Mutations in a nanobody against an ANTAR domain protein

The nanobody covered a largely helical surface of an ANTAR domain-containing protein from Streptomyces, where leucines, a valine and a tryptophan formed a hydrophobic patch bordered by charged residues. All structures and effects described here came from computation and were not measured by experiment.

Target sequence: MSSPPTSPLDERDEMEALRRECEHLRAAVGAHEAVDQAIGVIVAVGRVEPAVAWDVLREVSMNRNRKLRLVADTLVAWASGRGELPDDVRRELRVRLASALRPT

Starting nanobody: QVQLVESGGGLVQPGGSLRLSCAASGSISSLTPMGWYRQAPGKQRELVAHIVAFDATNYADSVKGRFTISRDNAKNTVYLQMNSLKPEDTAVYYCNEVPTPRRRRARGGGLGLLSWGQGTQVTVSS

Co-folded model of the target and the binder:
Amino acid sequence: MSSPPTSPLDERDEMEALRRECEHLRAAVGAHEAVDQAIGVIVAVGRVEPAVAWDVLREVSMNRNRKLRLVADTLVAWASGRGELPDDVRRELRVRLASALRPT
Amino acid sequence: QVQLVESGGGLVQPGGSLRLSCAASGSISSLTPMGWYRQAPGKQRELVAHIVAFDATNYADSVKGRFTISRDNAKNTVYLQMNSLKPEDTAVYYCNEVPTPRRRRARGGGLGLLSWGQGTQVTVSS
Repeated sequence: MSSPPTSPLDERDEMEALRRECEHLRAAVGAHEAVDQAIGVIVAVGRVEPAVAWDVLREVSMNRNRKLRLVADTLVAWASGRGELPDDVRRELRVRLASALRPT
Repeated sequence: QVQLVESGGGLVQPGGSLRLSCAASGSISSLTPMGWYRQAPGKQRELVAHIVAFDATNYADSVKGRFTISRDNAKNTVYLQMNSLKPEDTAVYYCNEVPTPRRRRARGGGLGLLSWGQGTQVTVSS
């Protein structure tokens, strides 16, 4: 059990710190949702296992120097009919999927 | 329900070429993964080539470098260009959707999500 703050100003500072932590956690949850959804898109259109789809998504992000969350958002939007894939992302997806489909 | 019709098979000499066609009776999205399968007498049906979204392709080792899968979305048709044919390529060739990894492992479901067509016979002999 922690001691209570000694003044009203300490309580306000603690509440503001907690509020910012909640905002950071909510943003992190949102990023995970987008990435998981994009993995599902790649599973469906590429007929690959989820772990393979994750590798494809990660490699597209790395090779095109685009933030992972933004690639994921773009894929989900495209799959929902709400936009087109940038040409460099589309071509990289083709390369990564072709490599991922090779038999072991 | 989409029906698939294979054509283009025939009798060829070793080293010859054939181009197989798979026509769909209805629209198939260019994003739908499609594959060519073959079944030789006494053997199980095997996937030899497939094409997925963004025209990413893959091939069985036995046909790599000799076969090319492609599609023409305007014609709702998938092709298999077969070059340098060998007697071992003799089989009935079929096209179908490529199932998800989960469906590929399902008992009773087997390969493909669409009904199999009659196939097209390819015979490579002297």

Residues are numbered sequentially along each chain, not by an antibody scheme. Each step made mutations in the parent, meaning the best nanobody so far.

Step 1 made A56K and T57A in the binder's CDR2 loop. A56 had rested against target R94, L97 and A98, and T57 had grazed A98. The way I see it, the pair was a large loss for predicted binding. The variant could not be placed reliably on the target, perhaps because lysine was too long for the site and was repelled by R94.

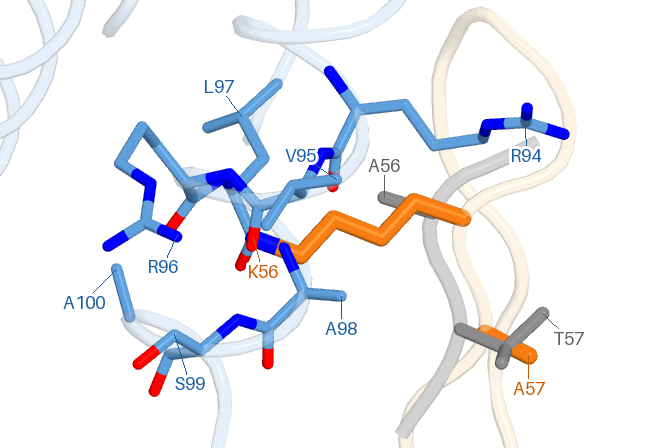
A56K and T57A on the parent's pose near target R94, L97 and A98, with old side chains gray, new ones orange and target residues blue. Each close-up shows one of several predicted models, with close polar atoms joined by dashes; the text goes by what most predictions agree on, which may be fewer bonds.

Step 2 made D55K and A56V. D55 had only brushed target R94, while A56 lay against the same helix. When these were introduced, the modelled complex was about as tight, and the parent stayed. The pose changed, however: K55 hydrogen-bonded through its backbone to target D36, and V56 met target D36, I39 and P50. The result therefore said little about valine at the original site.

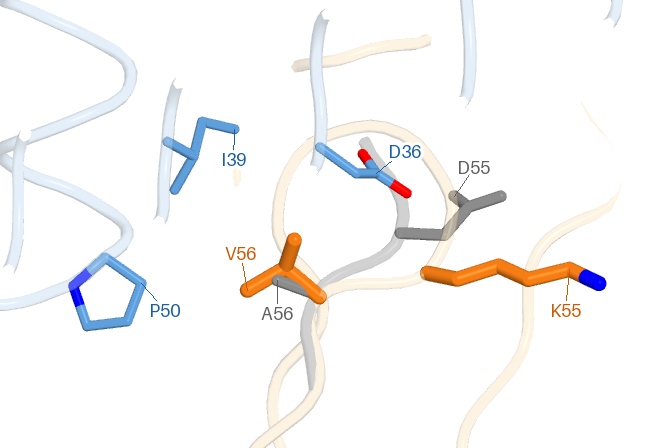
D55K and A56V near target D36, I39 and P50, with the parent laid onto the new pose.

Step 3 combined A53V with E97M in CDR3. A53 had touched target V45 and shared a backbone hydrogen bond with it, and E97 had formed a salt bridge with target R47. This variant was predicted to bind far less tightly than the parent. No dependable pose emerged. Branching at 53 may have strained the backbone pairing, and methionine could not replace the charge at 97.

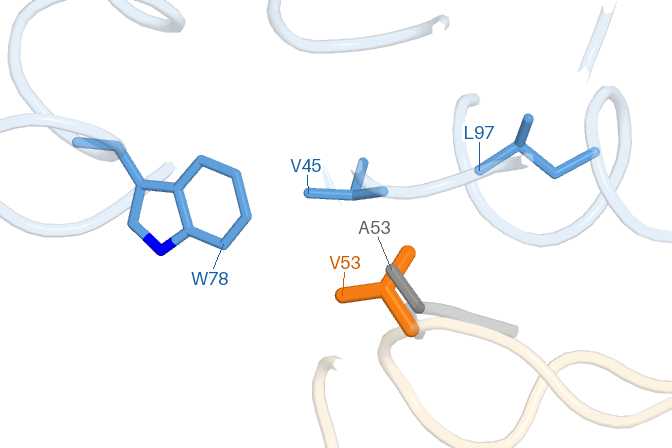
A53V beside target V45, W78 and L97.

Step 4 made F54H and D55E. F54 had nestled among target W78, L85, R90, L93, R94 and L97, with D55 at the edge by R94. Against the target, the variant was computed to be a much worse binder than the parent. Its placement was uncertain, plausibly because the smaller, more polar histidine suited this hydrophobic pocket poorly.

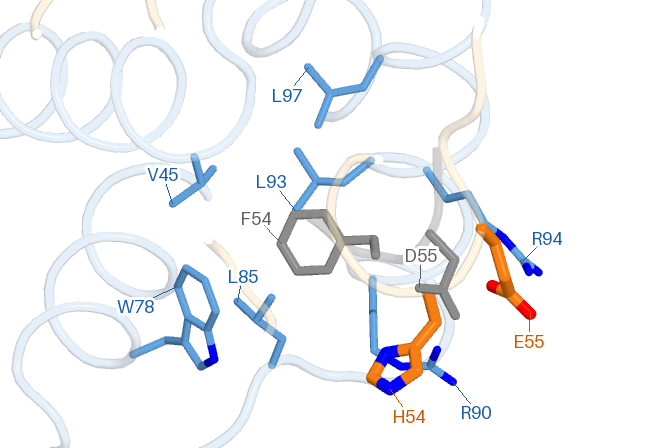
F54H and D55E on the parent's pose among target W78, L85, R94 and L97.

Step 5 paired F54M with P101L. F54 had filled the pocket beside target W78, and the binder's P101 had lain along target R47, V48 and E49. I read the pair as a heavy loss for predicted binding. The model settled on no clear arrangement. Both mutations traded a rigid ring for a flexible side chain, and either could have loosened the fit.

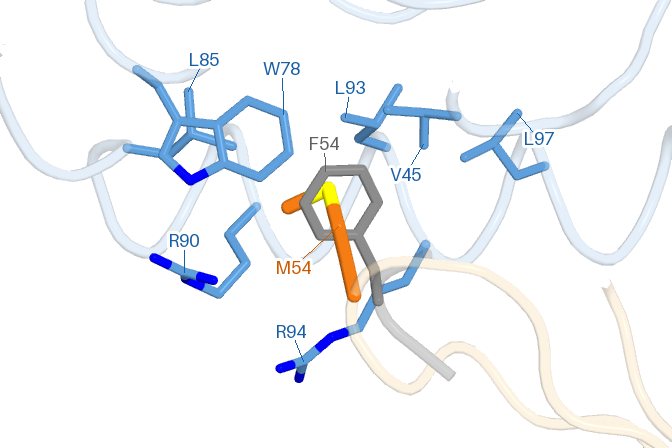
F54M among target W78, L85, L93 and L97.

Step 6 made L31R and P33A in CDR1. L31 had contacted target W78, and P33 target R47. With these introduced, the predicted complex was tighter, and the variant became the parent. R31 lay against target V45, W78 and A79 and hydrogen-bonded to the backbone of W78 and A79, while A33 kept the R47 contact. Arginine probably preserved the nonpolar contact with its stem and added polar bonds with its tip, though P33A may also have contributed.

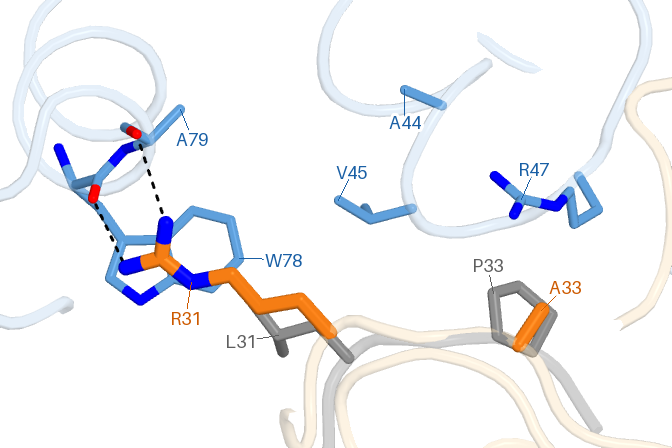
L31R and P33A near target V45, R47, W78 and A79.

Step 7 made H50M and T57K. Both old residues had skimmed target L101, and T57 also target A98. This variant was predicted to bind more tightly than the parent and replaced it. M50 now pressed against L101, whereas K57 remained as peripheral as threonine. A flexible, nonpolar methionine likely matched the leucine better, but the two mutations were not separated.

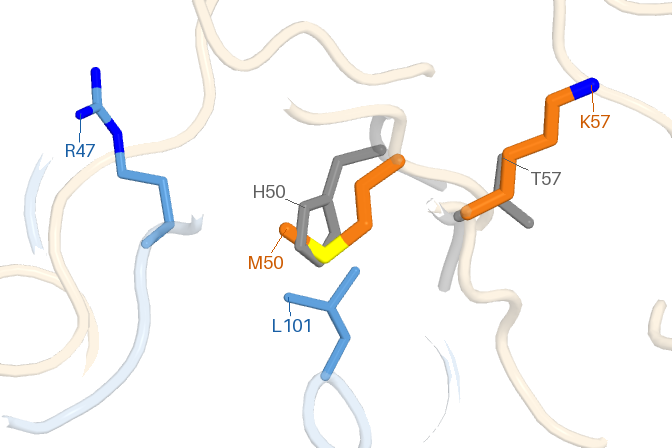
H50M and T57K with target R47 and L101.

Step 8 made the reversions R31L and K57T, along with T100S. R31 had bonded to the backbone of target W78 and A79, K57 had brushed target A98 and L101, and T100 had leaned on target R47. The variant was a worse predicted binder than the parent. L31 touched target V45 and W78 without hydrogen bonds, T57 kept the light contacts, and S100 scarcely reached R47. Losing the arginine's bonds seemed the likeliest cost.

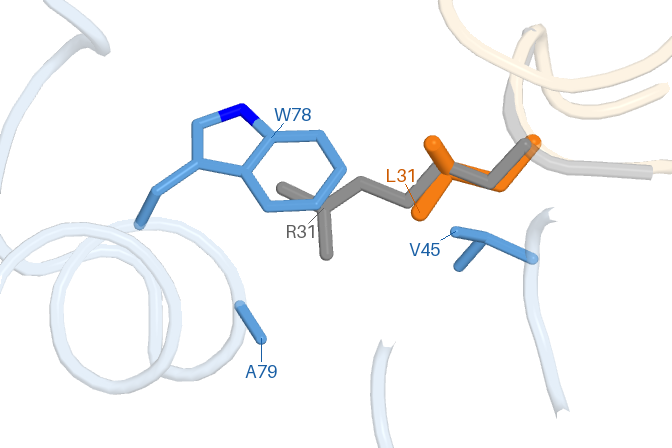
R31L beside target V45, W78 and A79.

Step 9 made T100S, L111Y and L113Y in CDR3. T100 had rested on target R47, and neither leucine had a lasting target contact. As I see it, the set was a gain for predicted binding, and all three were carried forward. S100 only grazed R47, Y111 just reached target P103, and Y113 made no persistent contact. These contacts did not explain the gain.

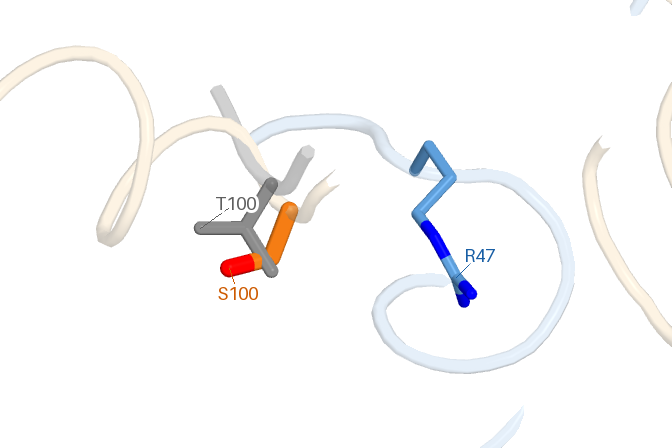
T100S beside target R47.

Step 10 made the reversions M50H and K57T. M50 had sat against target L101 and P103, and K57 had lightly met target A98 and L101. When these were introduced, the modelled complex was far weaker. H50 merely skimmed target L101, R102 and P103, and T57 stayed peripheral, although binder L47 and R104 gained contact with target T104. This again suggested that methionine's close nonpolar fit mattered, without excluding a role for lysine.

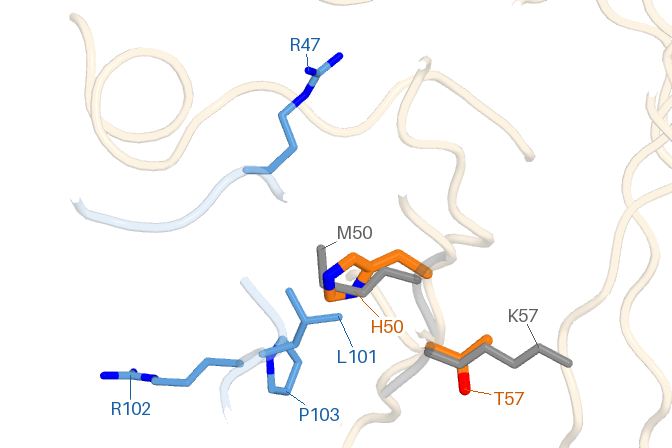
M50H and K57T near target L101, R102 and P103.

Step 11 made F54D and V98D. F54 had occupied its pocket, by now also touching target V45 and bonding through its backbone to target R94. The backbone of binder V98 had hydrogen-bonded to target R47. This variant was expected to bind far less tightly than the parent. It had no trustworthy pose, and burying a charge in the hydrophobic pocket was a likely penalty.

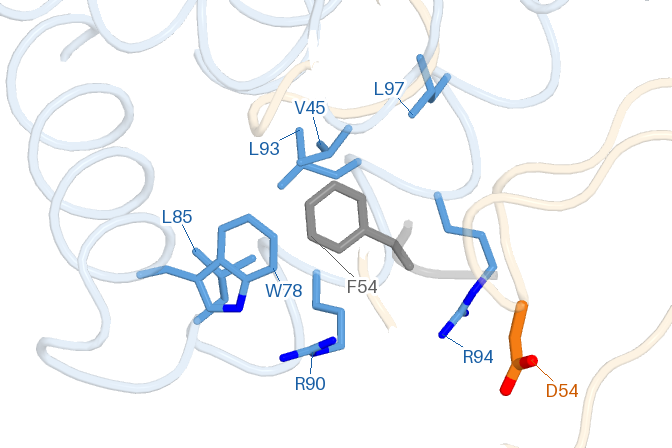
F54D on the parent's pose among target W78, L85, L93 and L97.

Step 12 made F54V and Y111S. F54 had reached into the pocket as far as target L85 and L93, while Y111 had grazed target P103. The variant was a far worse predicted binder than the parent. Its position was unresolved. Valine is hydrophobic but was probably too short to fill the space left by the ring.

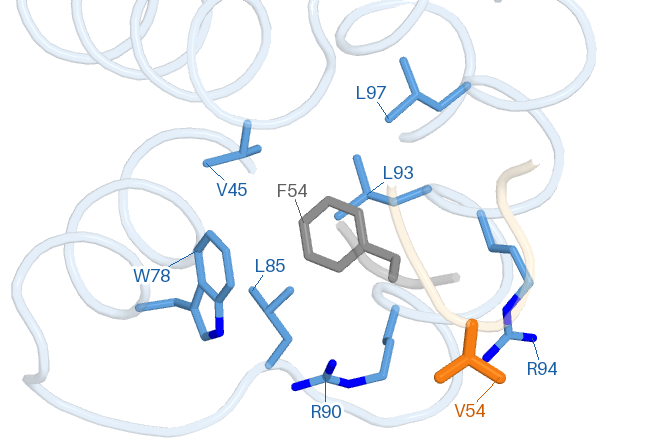
F54V on the parent's pose near target W78, L85 and L93.

Step 13 made R31K, A33L and Y111R. R31 had bonded to the backbone of target W78 and A79, A33 had met target R47, and Y111 had brushed target P103. To my eye, this was a large loss for computed binding. K31 still touched W78 but lacked the hydrogen bonds, L33 spread over target V45, G46 and R47, and R111 held no regular contact. Lysine apparently could not replace arginine's forked tip, and the added contact at 33 may have been crowding.

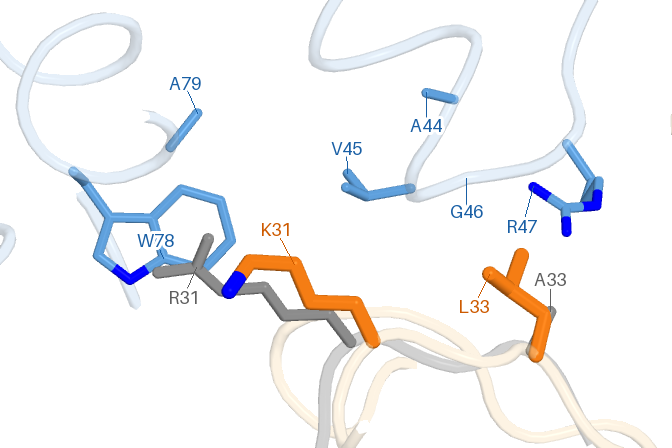
R31K and A33L near target V45, G46, R47, W78 and A79.

Step 14 made A56P and E97L. A56 had fitted against target R94, L97 and A98, while binder E97 by now only skimmed target R47. With both in place, the predicted complex was much weaker. No convincing pose was found. Proline may have distorted CDR2, and removing an acid near R47 may also have hurt.

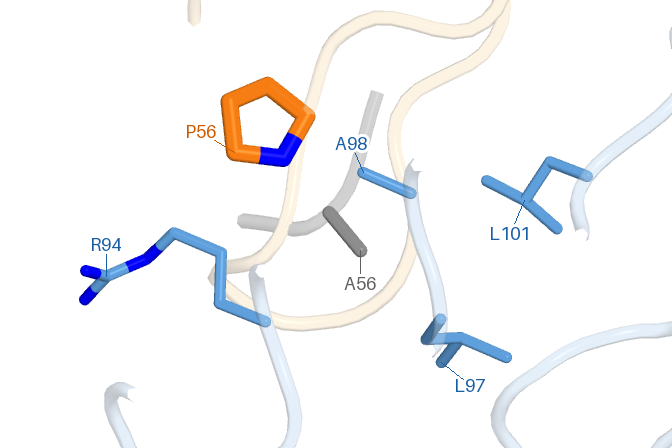
A56P on the parent's pose beside target R94, L97 and A98.

Step 15 made D55R, K57L and R104E. The old residues had only light target contacts: D55 with R94, K57 with A98 and L101, and R104 with R47 and R102. This variant was modelled as binding far less tightly than the parent. It could not be positioned with confidence. Such slight contacts explained little, although R55 might have been repelled by target R94.

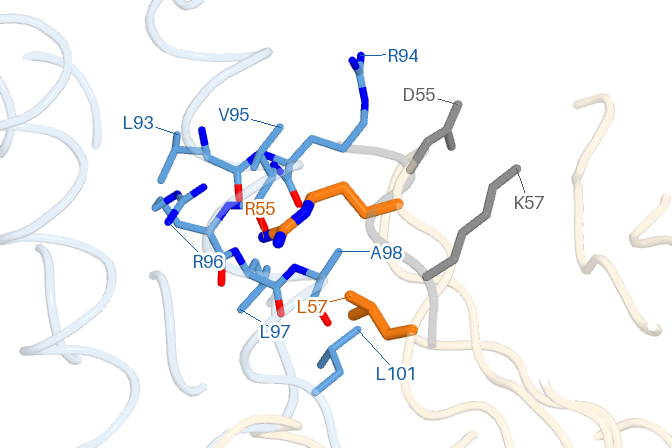
D55R and K57L on the parent's pose near target R94, A98 and L101.

Step 16 made A53H, N58D and Y59W. A53 had paired with the backbone of target V45, N58 had hydrogen-bonded to the backbone of target A98 and L101, and Y59 had grazed target P103. The variant was computed to be a much worse binder than the parent. Its pose was ill defined. Aspartate lacks asparagine's hydrogen-bond donor, which offered one explanation, and extra bulk at 53 offered another.

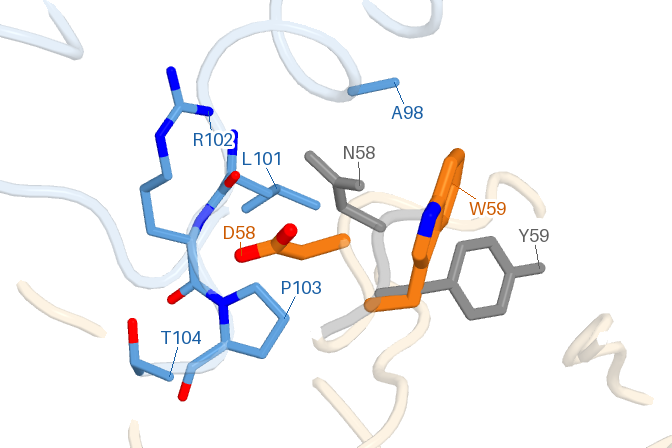
N58D and Y59W on the parent's pose near target A98, L101 and P103.

Step 17 made R31K and F54Y. Both old residues had touched target W78, with R31 bonding to its backbone and F54 filling the adjacent pocket. I take the pair as a large loss for predicted binding. No reliable complex emerged. The pocket may have had no room for a hydroxyl, but R31K had already appeared in a much weaker prediction and could have been responsible.

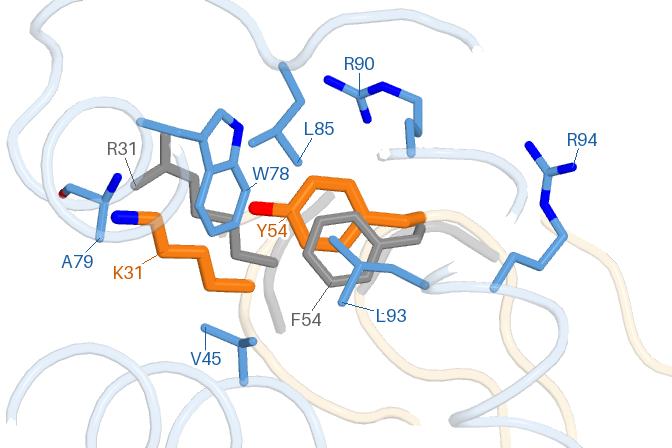
R31K and F54Y on the parent's pose among target W78, A79, L85 and L93.

Step 18 made F54M and S100R. F54 had sat in the hydrophobic pocket, and S100 had brushed target R47. When these were introduced, the computed complex was far weaker. The binder's placement was again doubtful. Methionine may have filled the pocket less well than a flat ring, and R100 would have put like charge near R47.

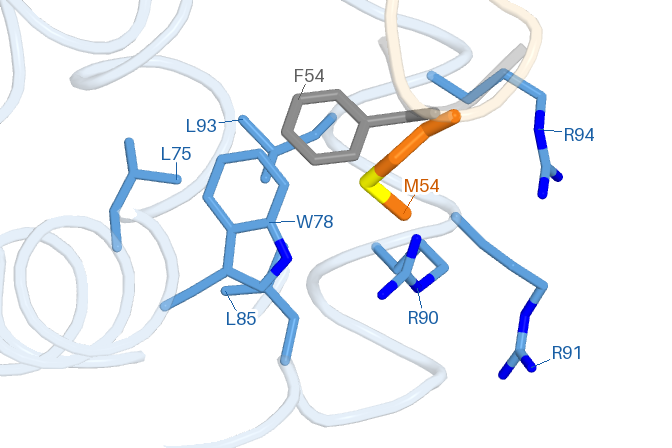
F54M on the parent's pose near target L75, W78, L85 and L93.

Step 19 made K57L and S100Q. K57 had skimmed target A98 and L101, and S100 target R47. This variant was predicted to bind far less tightly than the parent. Q100 lay against R47 and hydrogen-bonded to the backbone of target A44, while L57 grazed only A98. Elsewhere, binder R31 lost its bonds to target W78 and A79, and binder M50 lost target P103. The new bond may have come with a shift that cost more valuable contacts.

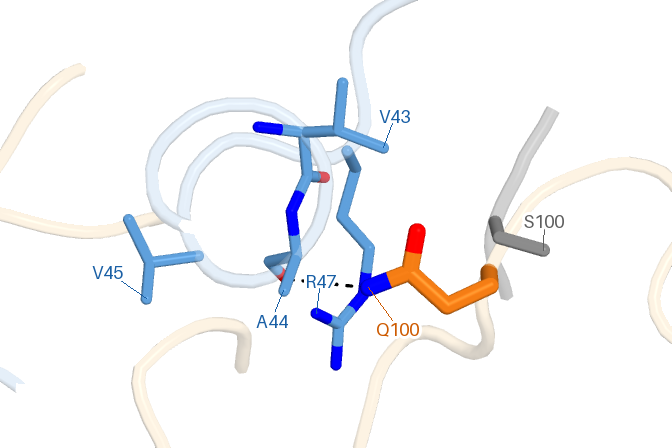
S100Q beside target A44, V45 and R47.

The best design overall came from step 9 and carried L31R, P33A, H50M, T57K, T100S, L111Y and L113Y. It was predicted to bind far better than the starting nanobody, with a confidently modelled interface.

Final nanobody: QVQLVESGGGLVQPGGSLRLSCAASGSISSRTAMGWYRQAPGKQRELVAMIVAFDAKNYADSVKGRFTISRDNAKNTVYLQMNSLKPEDTAVYYCNEVPSPRRRRARGGGYGYLSWGQGTQVTVSS

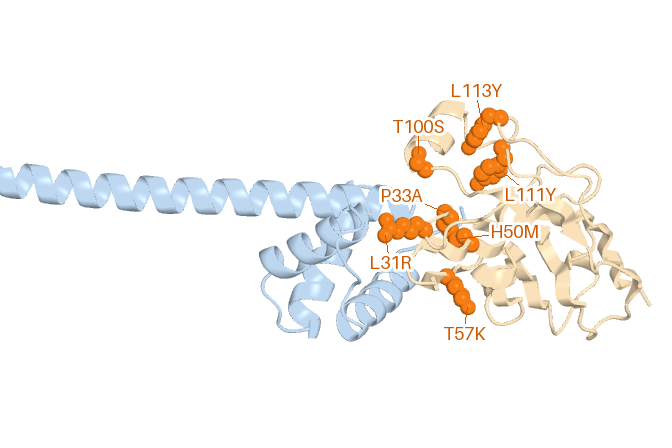
The whole final complex, with the target pale blue, the binder pale orange and side chains that differ from the start as orange spheres.

The predictions favored an interface centered on CDR2, with phenylalanine at binder position 54 in the pocket lined by target V45, W78, L85, R90, L93, R94 and L97. Around it they favored small residues, with A53 paired to the backbone of target V45, A56 close against the helix, and V52 on target G46 and L101. On one flank, arginine at 31 supplied hydrogen bonds to the backbone of target W78 and A79. On the other, the amide of N58 bonded to the backbone of target A98 and L101, and nonpolar M50 covered target L101 and P103, joined at P103 by the binder's framework L47. The target's R47 to E49 loop was held by binder A33, the V98 backbone, P101 and a salt bridge from R105 to target E49.

The predictions disfavored every variant that replaced F54 or R31, enlarged A53 or removed the acid at binder position 97, as well as those with lysine or proline at 56 or a long side chain at 100. Because mutations always came in groups, these preferences were inferences, best supported for F54. Added contacts were not favored when they came at the expense of the existing hydrogen bonds to the target's backbone.